# Mutating a minibinder against a Flammeovirgaceae S33 protein

The target was a serine aminopeptidase S33 domain-containing protein from Flammeovirgaceae, possibly a single domain of it: MNTFDYNWQTYDKVEIYGKCWLPKKDTEIKGVLCLVHGFGEHIQRYHHVAEFFTNQGFGFIAYDQRGHGKTSGKRGVVPSYEDVLENVTEFLSLVKEKFQDIPLILYGHSMGGNIAMTYILNYPDAPIKGAIITSPWLRLAKSPPQWQENIGKFIGGLFKGFVMPSKLDPSHLSTDLNVGKEYMKDPLVHNKISTPLYFGVKESGGMCLKTAKDLKVNTLLMHGDDDHITSYNASRNFTLKAPAEQLKFVSWKGMRHELHNETKKEEVLNKMLDFVEDLI

The starting design was a 70-residue minibinder: MSLFERFLEELRRLGFSERDIRRFEAIYRYLKRVFGDSFTDESFREFFAWLFRENPTPEYRDLLRFLERQ

The predicted pose of the binder on its target:
């Protein structure tokens, strides 16, 4: 497996930290998975997922989103949700230029699942063969009190860059409790969210649910039915509205938020592999 | 003199812009409207100390120290 940093500069001059995992150089690359990670995390948490796919002849590329990981800027701050989507366009364009005729698969988890789902609904002609979306933030499993949202919105309107801490029970990440323990020790993890990001994700999640019937990209949607962070029922509702020929839904009984980090993560990764191999 | 009034004086002493002072005033008035008599000087201190801890800038360090002395 060959790995290297793949940094790039956004249209507005932010230095993005990116990473590329490829099969050994004598291996023909069958396709490339393009990750959009979740809130508060970073791409190094996906090393074992990248290894799994590179061992199967796939490339894996990811970037630390604005306000995350090794990408510069105040933690959890974005100018707008639209800038977050523009970063996905920039990312896919760079990957397409690098791997020209190789099929691309968009892969989004949690907040990144919200971003990826919004992206494929807004840009059905994007240069991707399909999408994998896990535990998407279409709705939170438990919404904040209305007064907290109102105060955050008011303050965020007055102070650009304002962030609020999110509450997280680390046991909700996985039934493997070591996942939550390592998460809490990780110096690149944070829990800060700016109001443009929070309300942008909340609004786009709702729009995804309203426009699910318009899905035109071949999509694998997966969600654990014991997810206490993002709503399993929202993913079920999306599935009921989406065209059956475009969407495959897999429910994981007893699993929590980070399916790729669950005790049975190998089963999850093999399901993802089956999907991408059928696309190619 | 209420803690908020002393806070406004400290903002001026530290050289905050009138725009920033009006923003802090707007936040205070909003919180007083929402919580009424339940928003005490202690509530004010706790809320703004939290705000500055979660949104650290060099300017806010002096404000946090001011609030902690109250």
């Amino acid at each position: 497996m060959n790995t290297f940093d793949y940094n790039w500069q956004t249209y507005d001059k932010v230095e993005i930290y990116g990473k590329c995992w490829l099969p050994k150089k004598d291996t023909e690359i069958k396709g490339v998975l393009c990750l959009v990670h979740g809130f508060g995390e970073h791409i190094q948490r996906y090393h074992h997922v990248a290894e799994f796919f590179t061992n199967q002849g796939f490339g894996f590329i990811a970037y630390d989103q604005r306000g995350h990981g090794k990408t510069s800027g105040k933690r959890g701050v974005v100018p707008s949700y639209e800038d977050v989507l523009e970063n996905v366009t920039e990312f896919l364009s760079l990957v397409k230029e690098k791997f020209q005729d190789i099929p691309l698969i968009l892969y989004g988890h949690s907040m990144g699942g919200n971003i990826a789902m919004t992206y494929i609904l807004n840009y059905p002609d994007a240069p991707i063969k399909g999408a994998i979306i896990t535990s998407p933030w279409l709705r939170l499993a438990k919404s904040p009190p209305q007064w907290q949202e109102n105060i955050g919105k008011f303050i965020g309107g007055l102070f650009k860059g304002f962030v609020m801490p999110s509450k997280l029970d680390p046991s909700h990440l996985s039934t493997d409790l070591n996942v939550g323990k390592e998460y809490m020790k990780d110096p690149l993890v944070h829990n800060k969210i700016s109001t443009p990001l929070y309300f942008g994700v909340k609004e786009s999640g709702g729009m995804c649910l309203k426009t699910a019937k318009d899905l035109k990209v071949n999509t694998l949607l997966m969600h654990g039915d014991d997810d206490h962070i993002t709503s399993y029922n929202a993913s079920r509702n999306f599935t009921l509205k989406a065209p059956a020929e475009q969407l495959k839904f897999v429910s994981w009984k007893g699993m929590r938020h980070e399916l790729h980090n669950e005790t049975k993560k190998e089963e999850v990764l093999n399901k993802m592999l089956d999907f991408v191999e059928d696309l190619i | 003199m209420s803690l908020f009034e002393r806070f406004l004086e400290e903002l001026r002493r530290l050289g905050f812009s009138e725009r920033d002072i009006r923003r802090f005033e707007a936040i205070y008035r909003y919180l007083k409207r929402v919580f009424g008599d339940s928003f005490t000087d202690e509530s004010f201190r706790e809320f703004f100390a939290w705000l500055f801890r979660e949104n650290p800038t060099p300017e806010y360090r002096d404000l946090l120290r001011f609030l902690e002395r109250q």

The site on the target was largely hydrophobic. Its helical part comprised Trp147, Asn150, Ile151, Phe154, Ile155 and Leu158. A loop carried Phe159, Gly161 and Phe162, leading into a strand with Val163, Met164 and Pro165. Lys74, in a loop, and Lys192, in a strand, added positive charge.

All structures and binding outcomes here were computed, not measured. Each round applied mutations to the incumbent, the best design so far, and was judged against it. The first incumbent was the starting design, which could not be placed on the target with confidence.

## Round 1: R23K, E42R and S43G

R23K in the binder's second helix, with E42R and S43G in its third, was predicted to be harmless, leaving the design about level with the incumbent. Lysine kept the positive charge at 23, arginine reversed the charge at 42, and glycine removed the side chain at 43. Neither design had a reliable pose from which to read contacts, and the starting design stayed.

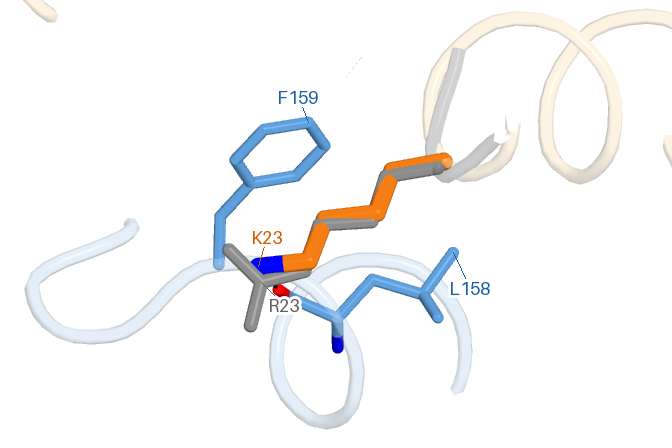
R23K beside target Leu158 and Phe159, with the old side chain in gray, the new one in orange and target residues in blue. The close-ups each come from a single predicted structure, whose polar contacts are dashed; some don't hold up in repeat predictions, and the text doesn't count them.

## Round 2: R23Q and F24Y

The neighboring helix 2 mutations R23Q and F24Y were predicted to be harmful. One removed a positive charge, and the other added a hydroxyl to an aromatic ring. The binder's placement remained uncertain, so contacts could not explain the decline. Both were discarded.

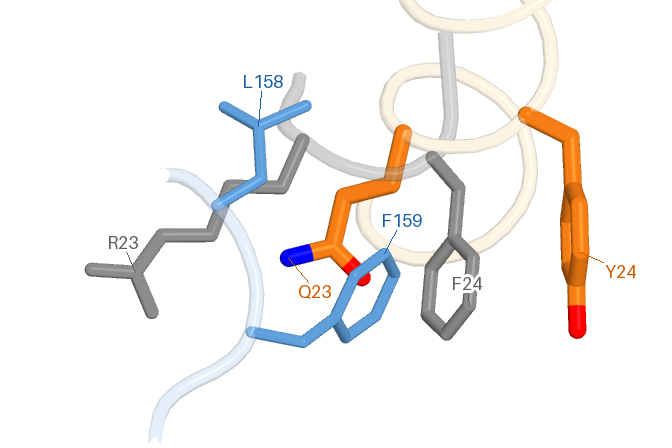
R23Q and F24Y with target Leu158 and Phe159.

## Round 3: A26F, Y30F and E54N

Combining A26F and Y30F in helix 2 with E54N in helix 3 had a harmful predicted effect. Helix 2 gained a ring and lost a hydroxyl, while helix 3 lost a negative charge. Extra hydrophobic surface did not settle the binder on this oily site, and the incumbent stood.

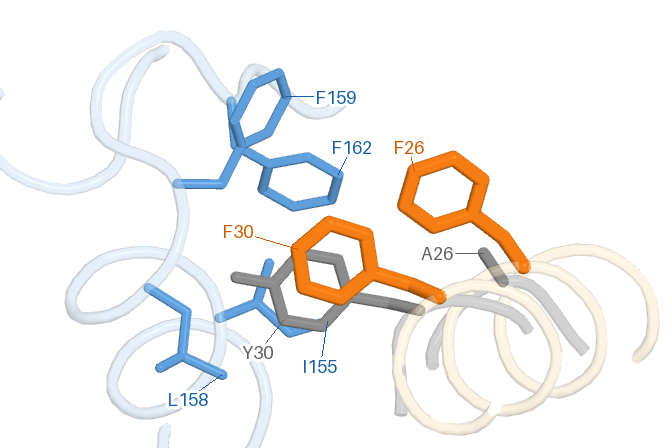
Y30F and A26F in superimposed designs, with target Ile155, Leu158, Phe159 and Phe162.

## Round 4: I27Y, W50I and E54Y

I27Y in helix 2, together with W50I and E54Y in helix 3, was predicted to do harm. The set put aromatic rings at 27 and 54 and took away the large indole at 50. With no trustworthy pose, the cause stayed unknown, and none of the three was kept.

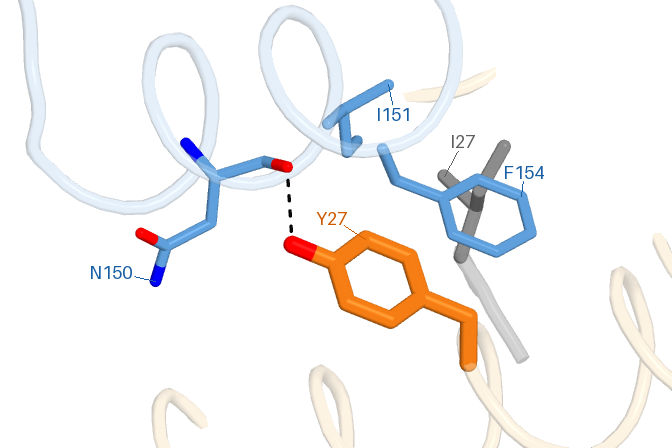
I27Y in superimposed designs, with target Asn150, Ile151 and Phe154.

## Round 5: I27F, Y30F and F35N

Three helix 2 mutations, I27F, Y30F and F35N, came out as harmful in the prediction. They placed phenylalanines about one turn apart and swapped a hydrophobic ring at 35 for a small polar amide. Again there were no dependable contacts to interpret, and the set was dropped.

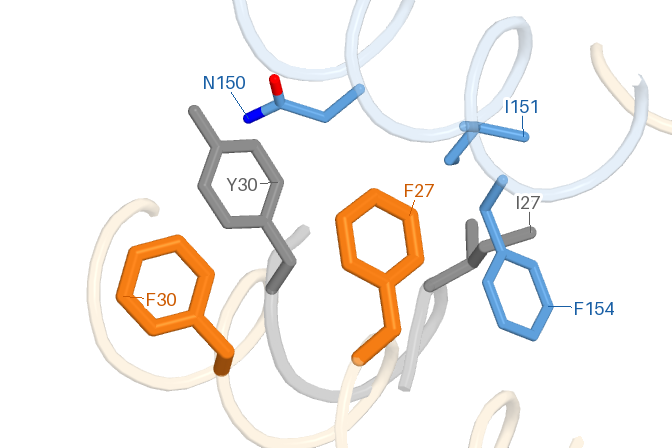
I27F and Y30F in superimposed designs, with target Asn150, Ile151 and Phe154.

## Round 6: Y30Q and N55D

Y30Q in helix 2 and N55D in the loop after helix 3 were jointly predicted to be harmful. Glutamine gave up an aromatic face, while aspartate kept asparagine's shape but could no longer donate a side-chain hydrogen bond. The complex was too uncertain to show whether either mattered. The starting design remained the incumbent.

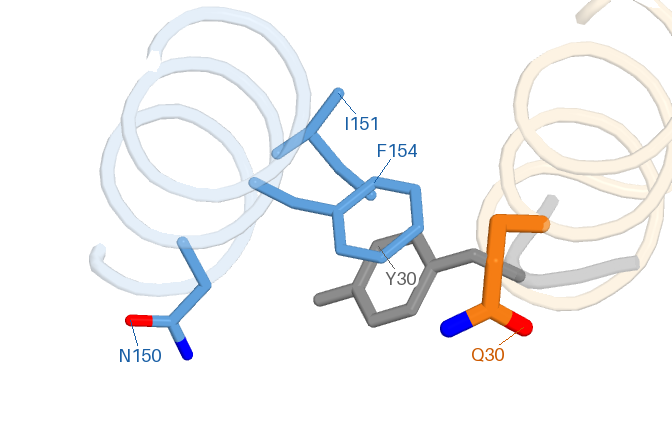
Y30Q with target Asn150, Ile151 and Phe154.

## Round 7: R23K and L51F

Pairing R23K in helix 2 with L51F in helix 3 was predicted to be helpful, and the binder now took up a confident pose. Its Lys23 hydrogen-bonded to the backbone of target Leu158 and lay against Leu158 and Phe159. Its Phe51 met the target's Phe159 and Phe162.

Lysine plausibly suited this spot because its carbon chain could cover hydrophobic groups while its tip reached a backbone carbonyl. Phenylalanine offered a broader, flatter face than leucine to the target's rings. R23K had brought no gain in round 1, which hinted at a role for L51F, but neither was tested alone. Both were carried forward.

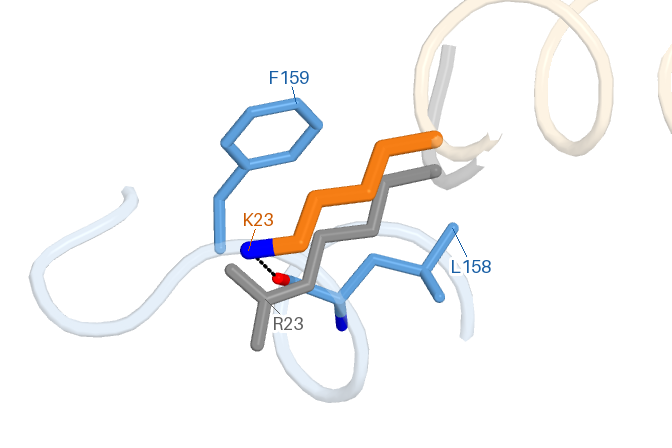
R23K with target Leu158 and Phe159.

## Round 8: F51N, E54F and N55K

The prediction for F51N, E54F and N55K, in helix 3 and the following loop, was strongly harmful. In the incumbent, binder Phe51 had rested on target Phe159 and Phe162, while binder Glu54 had touched Pro165 and formed a salt bridge with Lys192. Binder Asn55 had lain against Phe162 and hydrogen-bonded to the backbone of Val163.

The variant had no credible pose. Removing an aromatic contact, a charge pair and a short polar side chain together probably undid this side of the interface, though their shares could not be separated. The incumbent was retained.

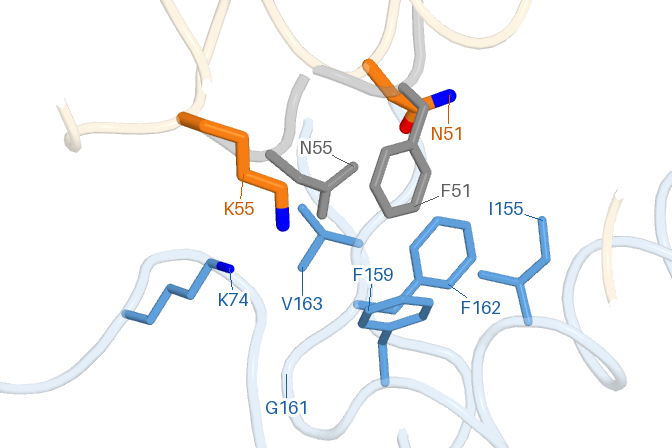
N55K and F51N in superimposed designs, with target Lys74, Ile155, Phe159, Gly161, Phe162 and Val163.

## Round 9: K23E, A26R and F51W

K23E and A26R in helix 2, with F51W in helix 3, were predicted to be very harmful, and the pose became unreliable. Glutamate could not donate the hydrogen bond that binder Lys23 had made to the target's Leu158 backbone. Arginine put a long, charged group where binder Ala26 had sat against target Phe154. Tryptophan stayed aromatic but may have been too large beside target Phe159 and Phe162. Any of these could have contributed, and all were rejected.

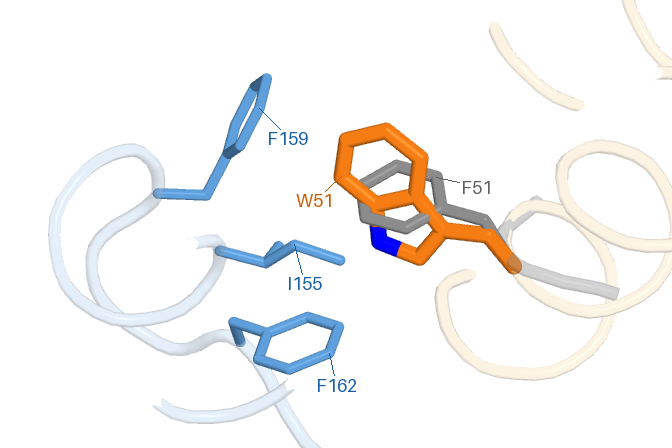
F51W in superimposed designs, with target Ile155, Phe159 and Phe162.

## Round 10: I27W and F47L

Large harm was predicted for I27W in helix 2 combined with F47L in helix 3. Binder Ile27 had contacted target Ile155 and Phe159, and binder Phe47 had also leaned on Ile155. The variant lost its defined placement. Enlarging one side chain and shrinking the other may have spoiled the fit around Ile155, even though both stayed hydrophobic. The incumbent held.

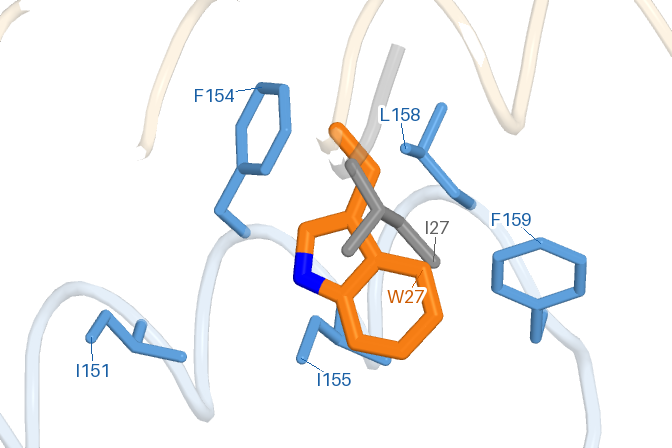
I27W with target Ile151, Phe154, Ile155, Leu158 and Phe159.

## Round 11: F24L and Y30R

In helix 2, F24L and Y30R were predicted to be severely harmful. Binder Phe24 had packed against target Phe159, and binder Tyr30 had covered Ile151 and Phe154. With both rings gone, no convincing pose remained. Leucine offered less surface and arginine brought charge to a nonpolar patch, either of which could account for the loss. Neither was kept.

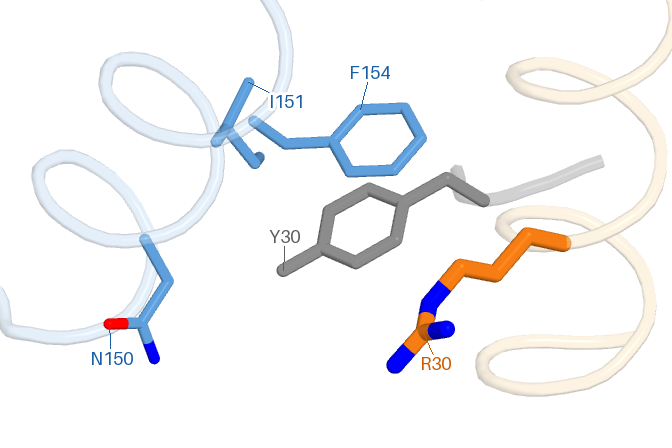
Y30R in superimposed designs, with target Asn150, Ile151 and Phe154.

## Round 12: N55V

On its own, the loop mutation N55V was predicted to be harmful. Binder Asn55 had touched target Phe162 and hydrogen-bonded to the backbone of Val163, whereas the valine variant could not be confidently placed. Valine was similar in size but branched and nonpolar, so it probably disrupted the hydrogen bond or the loop's shape. That reading also fitted the aspartate and lysine variants, although those carried other mutations. Asn55 stayed.

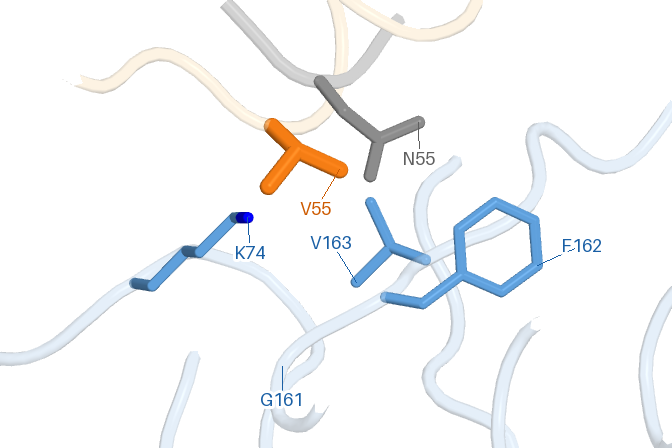
N55V with target Lys74, Gly161, Phe162 and Val163.

## Round 13: I27L

The single helix 2 mutation I27L was predicted to be very helpful. Binder Ile27 had contacted target Ile155 and Phe159, and leucine kept these while also reaching Phe154. Elsewhere, binder Ala26 gained contact with target Leu158, and binder Trp50 lost its contact with Pro165.

Leucine has the same atoms as isoleucine but branches one carbon farther from the backbone, and it generally suits helices better. That shape probably let helix 2 sit more snugly against the target's helix. The rings tried here, tyrosine, phenylalanine and tryptophan, had all belonged to losing combinations, consistent with a preference for an aliphatic chain. The Leu27 design became the incumbent.

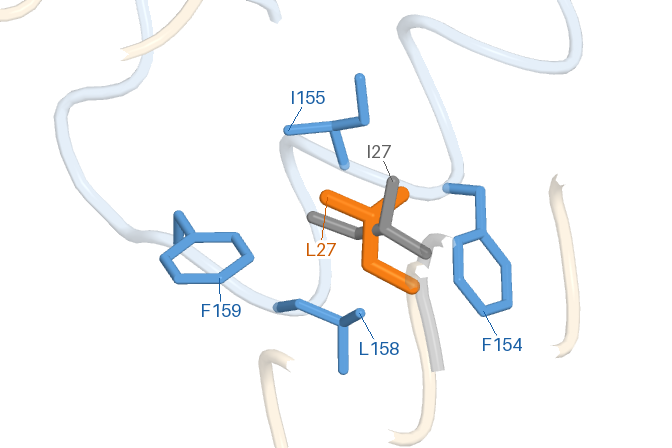
I27L with target Phe154, Ile155, Leu158 and Phe159.

## Round 14: K23L, A26W and Y30V

Changing helix 2 by K23L, A26W and Y30V had a markedly harmful predicted effect, and confidence in the pose vanished. Leucine could not reproduce the hydrogen bond from binder Lys23 to the target's Leu158 backbone. Tryptophan may have crowded the spot where binder Ala26 met Leu158, and valine was probably too short to replace binder Tyr30 over target Ile151 and Phe154. All three new side chains were hydrophobic, so matching the site's general character was apparently not enough. The set was discarded.

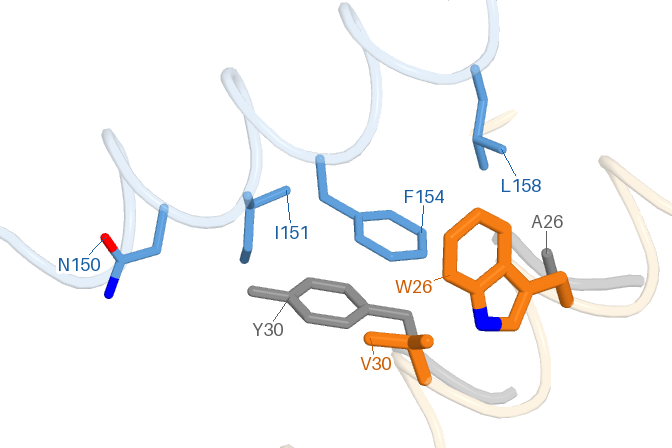
Y30V and A26W in superimposed designs, with target Asn150, Ile151, Phe154 and Leu158.

## Round 15: V34E and E54H

V34E in helix 2 and E54H in helix 3 were together predicted to help. Binder Val34 had only grazed target Ile151, and Glu34 just brushed Trp147, so this position lay at the rim, where a charge could probably stay in water. Binder His54 kept the contact with target Pro165 and replaced the salt bridge to Lys192 with a hydrogen bond. Binder Trp50 also regained its contact with Pro165.

The salt bridge thus appeared dispensable. Better packing around Pro165 may have produced the gain, but neither mutation could be credited alone. Both went into the new incumbent.

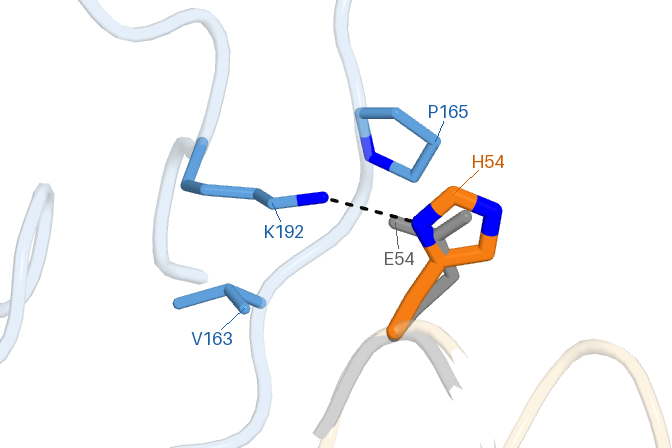
E54H with target Val163, Pro165 and Lys192.

## Round 16: L27M, H54V and T57A

L27M in helix 2, H54V in helix 3 and T57A in the following loop were predicted to be helpful as a set. Binder Met27 kept target Ile155 and Phe159 but gave up leucine's contact with Phe154, so that contact was seemingly not essential. Binder Val54 lost the hydrogen bond to target Lys192 and instead packed against Val163, Pro165 and Lys192. Position 57 had no persistent target contact before or after.

Compact, nonpolar valine may have fitted the target's strand better than histidine, and flexible methionine remained aliphatic. Their separate effects were unresolved, and all three mutations were kept.

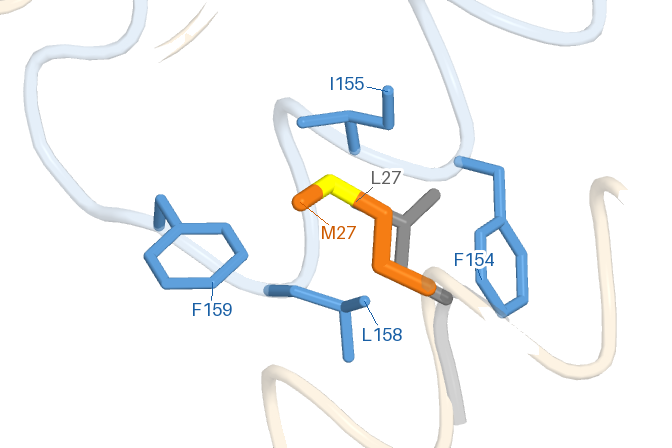
L27M with target Phe154, Ile155, Leu158 and Phe159.

## The resulting design

The round 16 design was the best overall, with a confident interface and much better predicted binding than the start. It carried R23K, I27M, V34E, L51F, E54V and T57A.

Its sequence was: MSLFERFLEELRRLGFSERDIRKFEAMYRYLKREFGDSFTDESFREFFAWFFRVNPAPEYRDLLRFLERQ

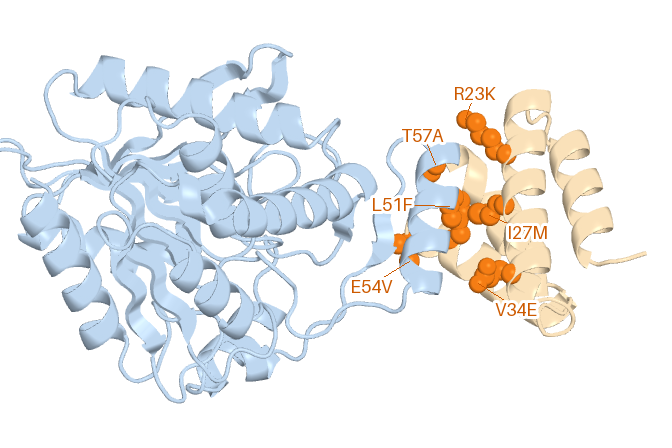
The whole final complex, with the target in pale blue, the binder in pale orange and side chains that differ from the start as orange spheres.

## What this target wants from a binder

The predictions favored two binder helices covering the hydrophobic patch. On helix 2, they favored an aliphatic leucine or methionine at 27 against target Ile155 and Phe159, a small alanine at 26 against Phe154 and Leu158, and tyrosine at 30 over Ile151 and Phe154. Binder Phe24 added contact with target Phe159, Leu31 with Ile151, and Phe35 with Trp147 and Ile151.

On helix 3, the favored design set Phe51 among target Ile155, Phe159 and Phe162, with Phe47 on Ile155 and Trp50 on Met164 and Pro165. Position 54 accepted a compact valine and needed no salt bridge. Binder Lys23 and Asn55 supplied hydrogen bonds to the target backbone at Leu158 and Val163, while rim position 34 tolerated a charge.

The predictions disfavored bulky residues at 26, rings at 27, replacing Tyr30 or Phe51, and losing the hydrogen-bonding side chains at 23 and 55. Most of those warnings came from combined mutations. The firmest single-position lessons were to prefer leucine over isoleucine at 27 and asparagine over valine at 55.